A nanobody against a Jeotgalibaca RNase H domain

The starting design is a 113-residue nanobody that lies across a mostly helical face of an RNase H type-1 domain-containing protein from Jeotgalibaca. Structures and binding outcomes here all come from computed predictions, not measurements.

Target sequence, possibly one domain of the protein: MIRLFIDGGSNPKKQCSSIGILLINNGRQTQIGQKLANYVDNHQAEYLALIKSLELLIENELTEQLILCHSDSKMLVDAVNKHYTSNDKYKYLLEKLLSLLQHFSNFHLKWISEKENRGAHELAKQALYSK

Starting nanobody: QVQLVESGGGLVQPGRSLRLSCAASGYTLRGSGSAWYRQAPGKQRELVASIVGRDRTDYADSVKGRFTISRDNGKNTVYLQMNSLKPEDTAVYYCNVGALDYWGQGTQVTVSS

Modelled complex:
């Protein structure tokens, strides 16, 4: 069983964005904080964090395990679970997510509060201010 | 500095083929997902093809059986082989890597009778 926590970071004033990923596999943690090359809004960063997480899992051949993914973005969780977003700005991101998800046998995405997502939040925050 | 340079676009007649290339520098394609998107005038960009992992590929329904994405890790280049081209394939084609973080400038493909 894999537990996955994701968060996006965005600072409109400084025009920078980031992602944070905490992956727990049988007690071992993989921690990723990544500053993005381009500014995106916070919702776009949430999508990119999940996309990066799915690509990482595919690259490591971990698609057949039970994966419990957690996000504090209701917009992302709703869009992924419904396979639909009415917002044209995010459709290309959802399209990529859904194409990646076809490779997973047992993936679940659940909303959690920001307080429950501190690990991924800190990774995104640290990366947001990195050089 | 990450640079993605697309090439291989052009004007072709329906039924013909083109091969697009996206050469990456400053970024290693092995171990990361790559994709081709396209955008026609007045339309939203759409995913055309993606490759991730060793050989996991996905295609838009409109191009399945006609287009093939591939990656040459030795040349650090991702390709899109486009066969049996149709006028509706007319668009600017964009290479994307790094979980949608890095984009090329785009290469124009025009299919006209």
């Amino acid at each position: 069983m894999i537990r996955l926590f994701i968060d996006g970071g965005s600072n409109p004033k400084k025009q920078c964005s980031s992602i944070g990923i905490l992956l727990i596999n049988n007690g071992r943690q993989t921690q990723i904080g990544q500053k993005l090359a381009n500014y995106v809004d916070n919702h776009q960063a949430e999508y990119l964090a999940l996309i990066k997480s799915l690509e990482l899992l595919i690259e490591n051949e971990l698609t057949e395990q039970l994966i419990l993914c957690h996000s504090d973005s209701k917009m992302l969780v709703d869009a992924v679970n419904k396979h639909y977003t009415s917002n044209d700005k995010y459709k290309y991101l959802l399209e990529k997510l859904l194409s990646l998800l076809q490779h997973f046998s047992n993936f679940h995405l659940k909303w959690i509060s920001e307080k429950e997502n501190r690990g991924a939040h800190e990774l995104a925050k640290q990366a947001l201010y990195s050089k | 500095q990450v640079q993605l340079v697309e090439s291989g676009g052009g004007l072709v007649q329906p039924g013909r083929s083109l091969r697009l290339s996206c050469a990456a520098s400053g970024y290693t394609l092995r171990g990361s997902g790559s994709a081709w998107y396209r955008q026609a005038p007045g339309k939203q960009r759409e995913l055309v093809a993606s490759i991730v992992g060793r050989d996991r590929t996905d295609y838009a329904d409109s191009v399945k059986g006609r287009f093939t994405i591939s990656r040459d890790n030795g040349k650090n280049t991702v390709y899109l082989q486009m066969n049996s081209l149709k006028p509706e394939d007319t668009a600017v084609y964009y290479c994307n890597v790094g979980a949608l973080d890095y984009w090329g400038q785009g290469t124009q493909v025009t299919v006209s009778s």

Numbering is sequential along each chain, not by an antibody scheme. The nanobody's CDR1 and CDR2 meet the target's Glu55, Ile58, Glu59 and His103. CDR3 rests Leu100 among the target's Leu48, Ile51, Tyr92, Leu93 and Lys96, and reaches the loop from Leu36 to Asn38. The framework contacts the target's Asp88, Tyr92 and Glu95. Every mutation is in the nanobody, and each mutant is compared with the baseline, the best design so far.

Gly31Thr + Val52Asn is computed to be strongly unfavorable. Gly31 only grazes the target's Glu59, while Val52 lies against its Glu55 and Ile58. The mutant has no reliable pose, though a polar amide plausibly suits Ile58 less well than valine does.

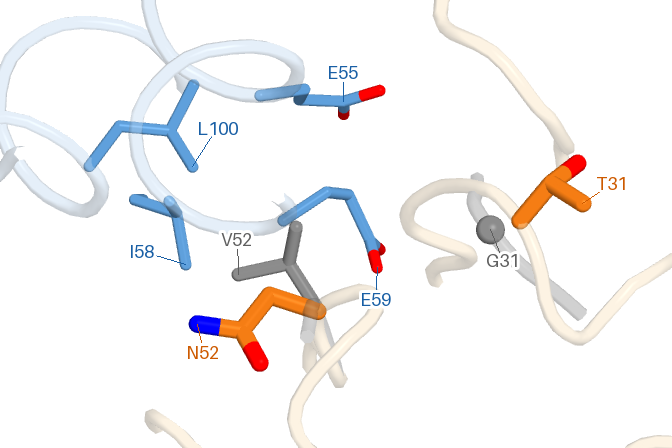
Val52Asn and Gly31Thr laid onto the baseline pose near target Glu55, Ile58 and Glu59, with old side chains gray, new ones orange and target residues blue. The close-ups each come from a single predicted structure, whose polar contacts are dashed; a bond that most other predictions lack is treated as absent in the text.

Thr57Tyr + Ala99Arg brings a large predicted loss. Thr57 brushes the target's His103, and Ala99 sits against its Lys52. The mutant's placement is uncertain, but arginine could bring both crowding and like charge to that lysine.

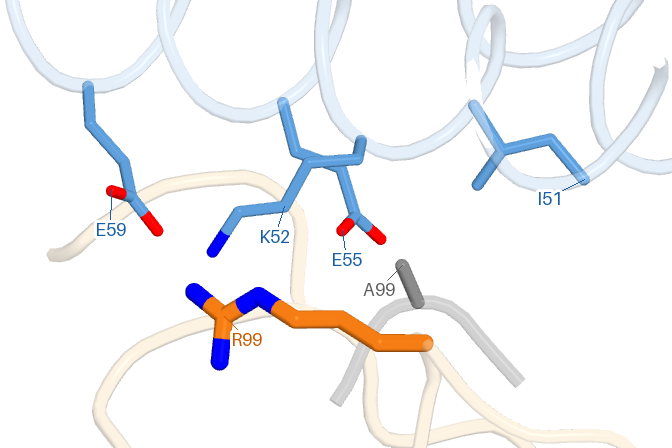
Ala99Arg with target Ile51, Lys52, Glu55 and Glu59.

For Arg56Ser + Asp58Asn, predicted affinity is much lower. Arg56 spans the target's Ile58 and His103 and hydrogen-bonds to Thr63, whereas serine keeps only His103. Asn58 adds hydrogen bonds to the target's Gln102 and Ser99 backbone, but the nanobody's Leu100 loses hydrophobic packing, which may matter more.

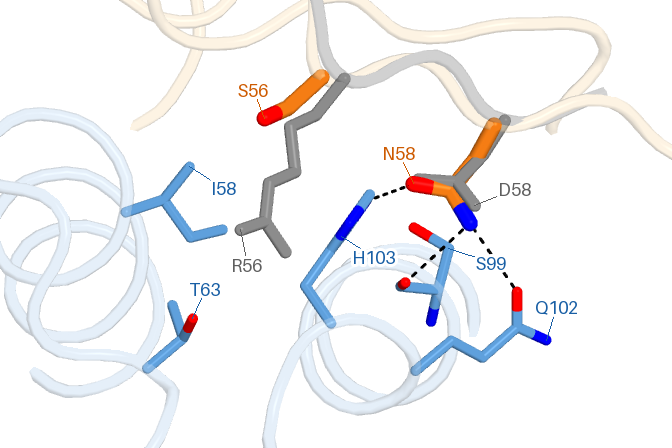
Asp58Asn and Arg56Ser with target Ile58, Thr63, Ser99, Gln102 and His103.

Ser34Trp + Ala99Tyr is heavily disfavored by the calculation. Ser34 just reaches the target's Lys96, and tryptophan finds no stable partner. Tyr99 keeps the target's Lys52 and adds Gln34, but the backbone hydrogen bonds from the nanobody's Gly33 to Glu55 and Gly53 to Glu59 disappear. The rings may be too bulky for close seating.

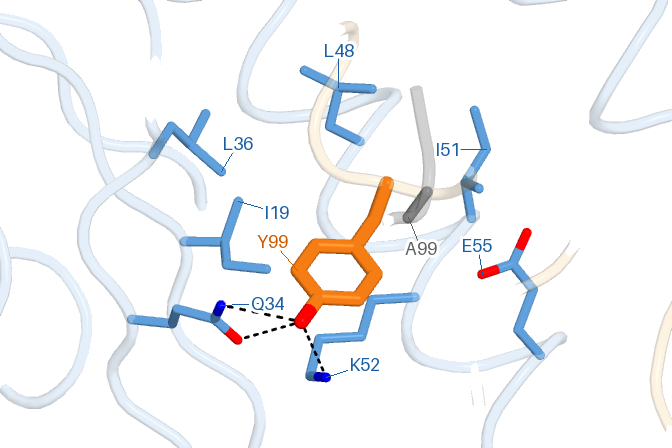
Ala99Tyr with target Gln34, Leu48, Ile51, Lys52 and Glu55.

Leu29Ile + Gly33Asn is predicted to be very harmful. Leu29 has no lasting target contact, while Gly33 bonds through its backbone to the target's Glu55. With no trustworthy pose, it is only a guess that this close approach leaves little room for a side chain.

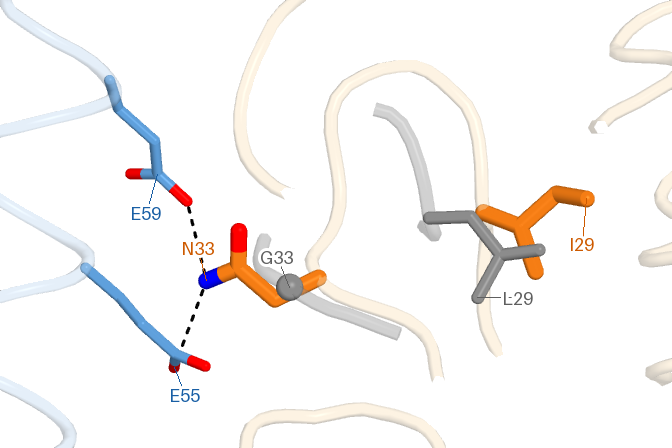
Gly33Asn and Leu29Ile with target Glu55 and Glu59.

Ser34Arg + Leu100Met gives a predicted loss. Arginine, like serine, only skims the target's Lys96. Met100 leaves leucine's hydrophobic patch for the target's Gln34 and Ala37 backbone, and the backbone bonds to Glu55 and Glu59 go. This suggests a shifted pose, which either mutation could cause.

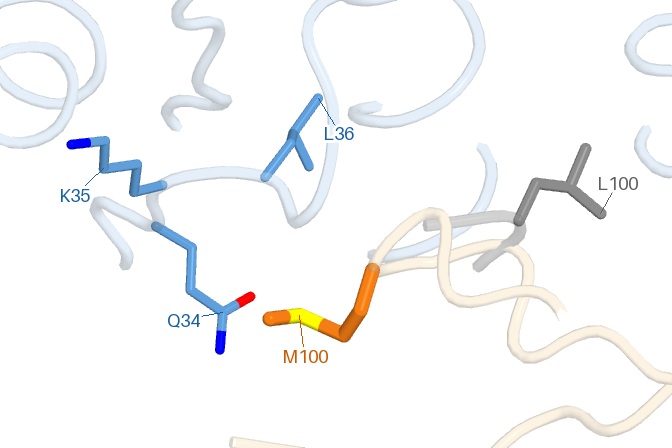
Leu100Met near target Gln34, Lys35 and Leu36, with the old binder laid onto the new pose.

Predicted affinity is far lower with Ser34Thr + Tyr102Thr. Thr34 loses serine's faint contact with the target's Lys96. Tyr102 covers the target's Ala37, which the smaller threonine hardly reaches, and the nanobody's Leu100 slips from Leu48 and Ile51. The ring may help hold CDR3 in place.

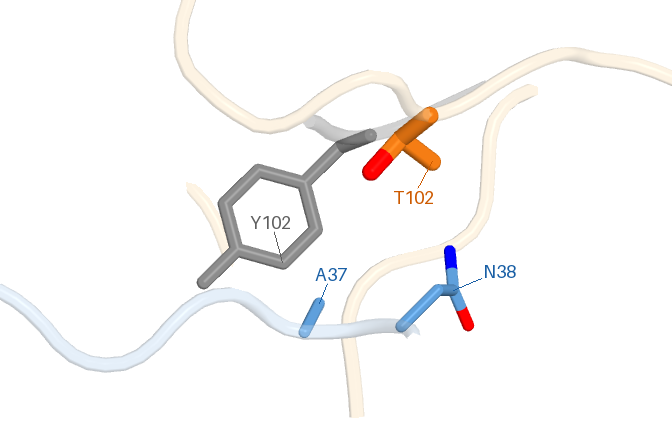
Tyr102Thr with target Ala37 and Asn38.

The calculation disfavors Gly31Tyr + Ser32Asp. Tyr31 remains at the fringe of the target's Glu59. Ser32 makes a backbone hydrogen bond to that glutamate, whereas aspartate puts a negative charge beside it. Repulsion could explain why neighboring backbone bonds to Glu55 and Glu59 also vanish.

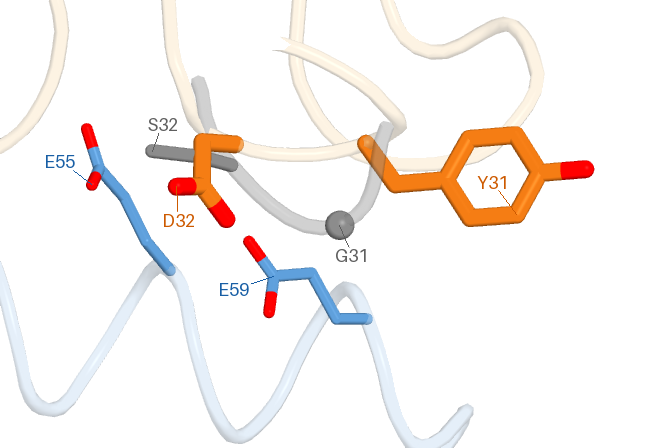
Ser32Asp and Gly31Tyr with target Glu55 and Glu59.

Gly53Thr + Ala99Ser is computed to be favorable and becomes the baseline. Thr53 trades glycine's backbone bond to the target's Glu59 for side-chain packing. The nanobody's Ser99 stays against Lys52 and adds a hydrogen bond to Glu55, as a small hydroxyl between charged residues can. Its Ser50 also gains the target's Lys96, although its Leu100 loses Tyr92. Either mutation could carry the gain.

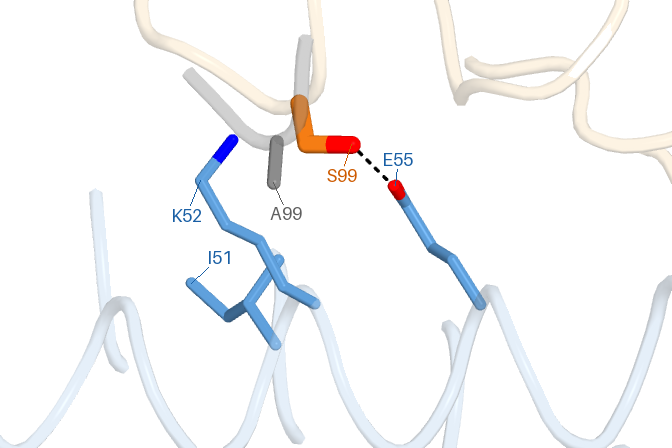
Ala99Ser with target Ile51, Lys52 and Glu55.

Asp58Tyr + Asp101Glu is predicted to be helpful, and both mutations join the baseline. Tyr58 gives up aspartate's hydrogen bond to the target's His103 and lies over its Ser99 and Gln102, while neighboring Thr57 gains a backbone bond to Gln102. In the outgoing baseline, Asp101 forms a salt bridge with the target's Lys52. The longer glutamate keeps it, adding packing against Lys52 and Leu36 and a bond to the Ala37 backbone. The nanobody's Leu100 regains Tyr92 and Leu93, suggesting a snugger overall fit.

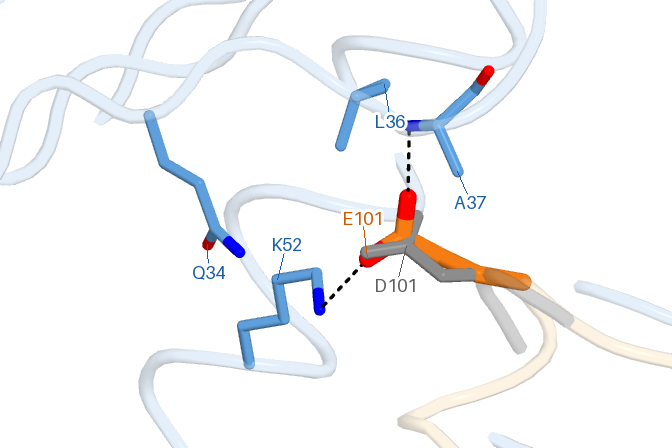
Asp101Glu with target Gln34, Leu36, Ala37 and Lys52.

With Gly31Asn + Arg56Ser, the predicted loss is large. Gly31 makes only a glancing contact with the target's Glu59, but Arg56 engages Ile58, Thr63 and His103. No dependable pose emerges, though serine is probably too short to cover that span.

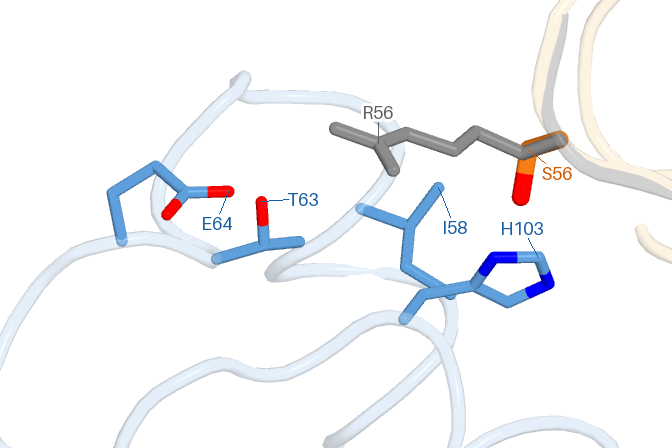
Arg56Ser laid onto the baseline pose near target Ile58, Thr63, Glu64 and His103.

Ala35Thr + Glu101Gln is computed to be highly unfavorable. Thr35 turns alanine's slight contact with the target's Lys96 into a hydrogen bond, but the nanobody's Ser50 loses that lysine. Neutral Gln101 keeps its bonds to the target's loop while losing both packing and salt bridge at Lys52. Lost charge pairing and crowding near Lys96 may each contribute.

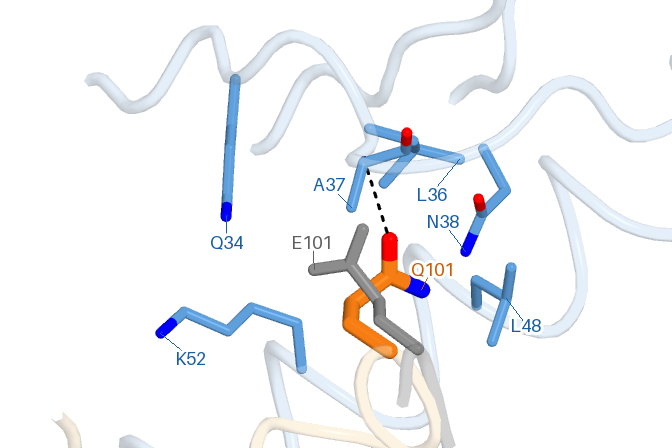
Glu101Gln with target Leu36, Ala37, Asn38 and Lys52.

Ser34Thr + Leu100Met is predicted to be harmless, with no real gain, so the baseline stays. Thr34 grazes the target's Lys96 as serine does. This time methionine stays in the patch, keeping the target's Tyr92, Leu93 and Lys96 but not Leu48. Glu101 loses its Lys52 salt bridge and bonds to the target's Gln34, so that bridge appears dispensable here.

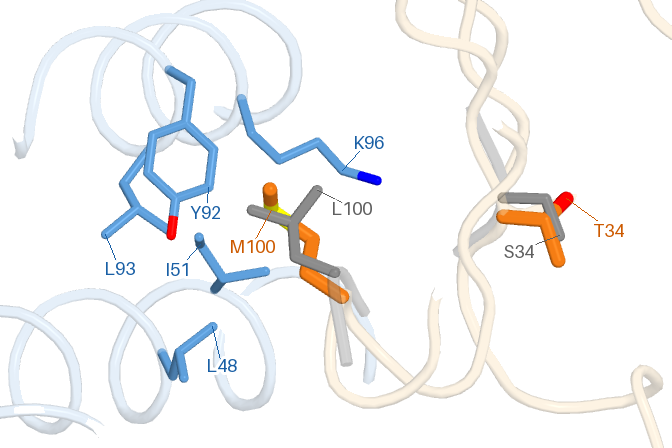
Leu100Met and Ser34Thr with target Leu48, Ile51, Tyr92, Leu93 and Lys96.

Gly33Ile + Arg56Tyr leaves predicted affinity much lower. Ile33 keeps the backbone bond to Glu55 and adds packing with the target's Lys96 and Leu100. Tyr56 touches arginine's partners but loses the hydrogen bond to Thr63. The nanobody's Ser50 and Val52 lose Lys96 and Glu55 respectively, so the added bulk may displace existing contacts.

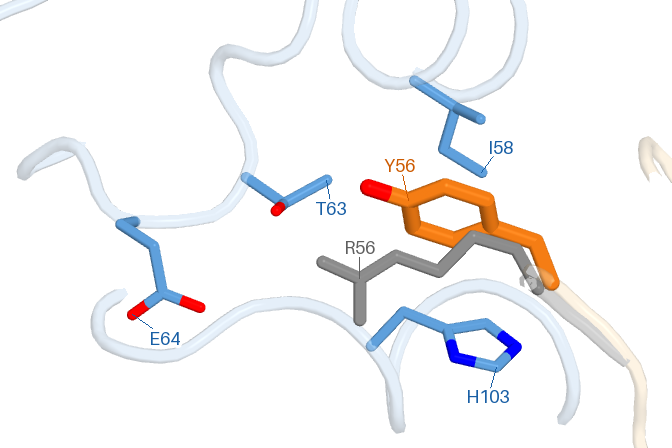
Arg56Tyr with target Ile58, Thr63, Glu64 and His103.

Tyr58Asn + Glu101Asp is disfavored by the calculation. Asn58 adds hydrogen bonds to the target's Ser99, Gln102 and His103, but Thr57 loses its backbone bond. Asp101 abandons the target's loop and Lys52 for Leu48 and Tyr92, which the nanobody's Leu100 loses. The extra polar contacts apparently cannot offset this rearrangement.

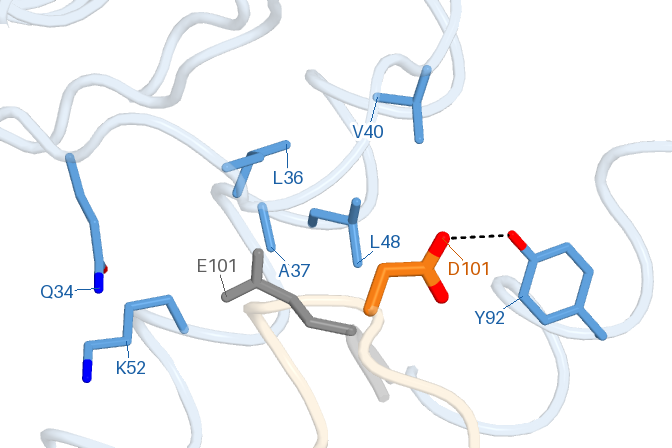
Glu101Asp with target Leu36, Ala37, Leu48, Lys52 and Tyr92.

Ala35Val + Leu100Val comes out as a predicted loss. Val35 presses more fully on the target's Lys96 than alanine does, while the nanobody's Ser50 again loses it. Val100 leaves the hydrophobic patch and only brushes the target's Ala37, perhaps being too short to fill leucine's place.

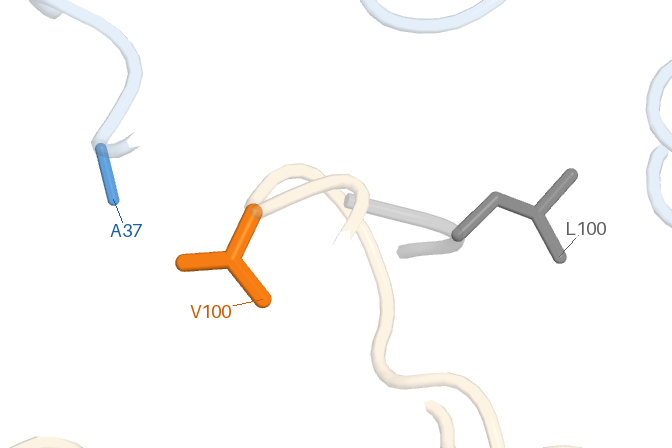
Leu100Val near target Ala37, with the old binder laid onto the new pose.

The best design carries Gly53Thr + Asp58Tyr + Ala99Ser + Asp101Glu. Its modelled interface is confident, and its predicted affinity is far higher than the starting design's.

Final nanobody: QVQLVESGGGLVQPGRSLRLSCAASGYTLRGSGSAWYRQAPGKQRELVASIVTRDRTYYADSVKGRFTISRDNGKNTVYLQMNSLKPEDTAVYYCNVGSLEYWGQGTQVTVSS

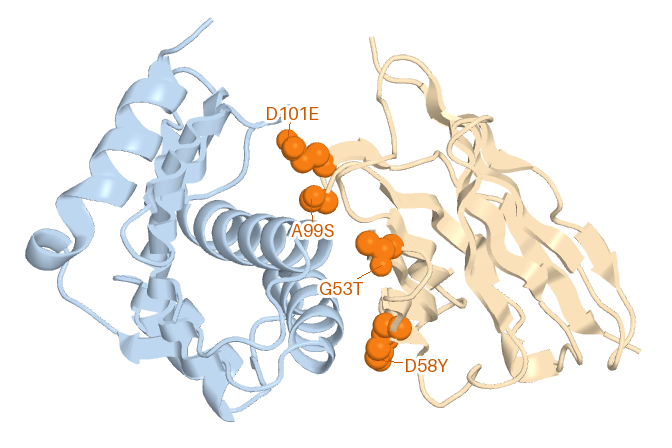
The final complex, with the target pale blue, the nanobody pale orange and side chains that differ from the start as orange spheres.

The predictions favor a long hydrophobic side chain at nanobody position 100, leucine or possibly methionine, against the target's Leu48, Tyr92, Leu93 and Lys96. Beside it they favor a small hydroxyl at 99 for Glu55, glutamate at 101 for Lys52 and the adjoining loop, and a ring at 102 over Ala37. In CDR2 they favor valine at 52 and arginine at 56 around the target's Ile58, and tyrosine at 58 over its Ser99 and Gln102. Thr53 is retained, though without a clear contact in the final model. The framework's Tyr37, Gln44, Leu47 and Trp103, never varied, hold the target's Asp88, Tyr92 and Glu95.

The predictions argue against replacing the nanobody's Gly31 or Gly33, adding bulk at 34, 35 or 99, shortening 56 or 100, and placing an acid beside the target's Glu59. Because mutations come in pairs, each preference is an inference. Overall, the calculation seems to favor keeping the existing packing seated over adding hydrogen bonds at its expense.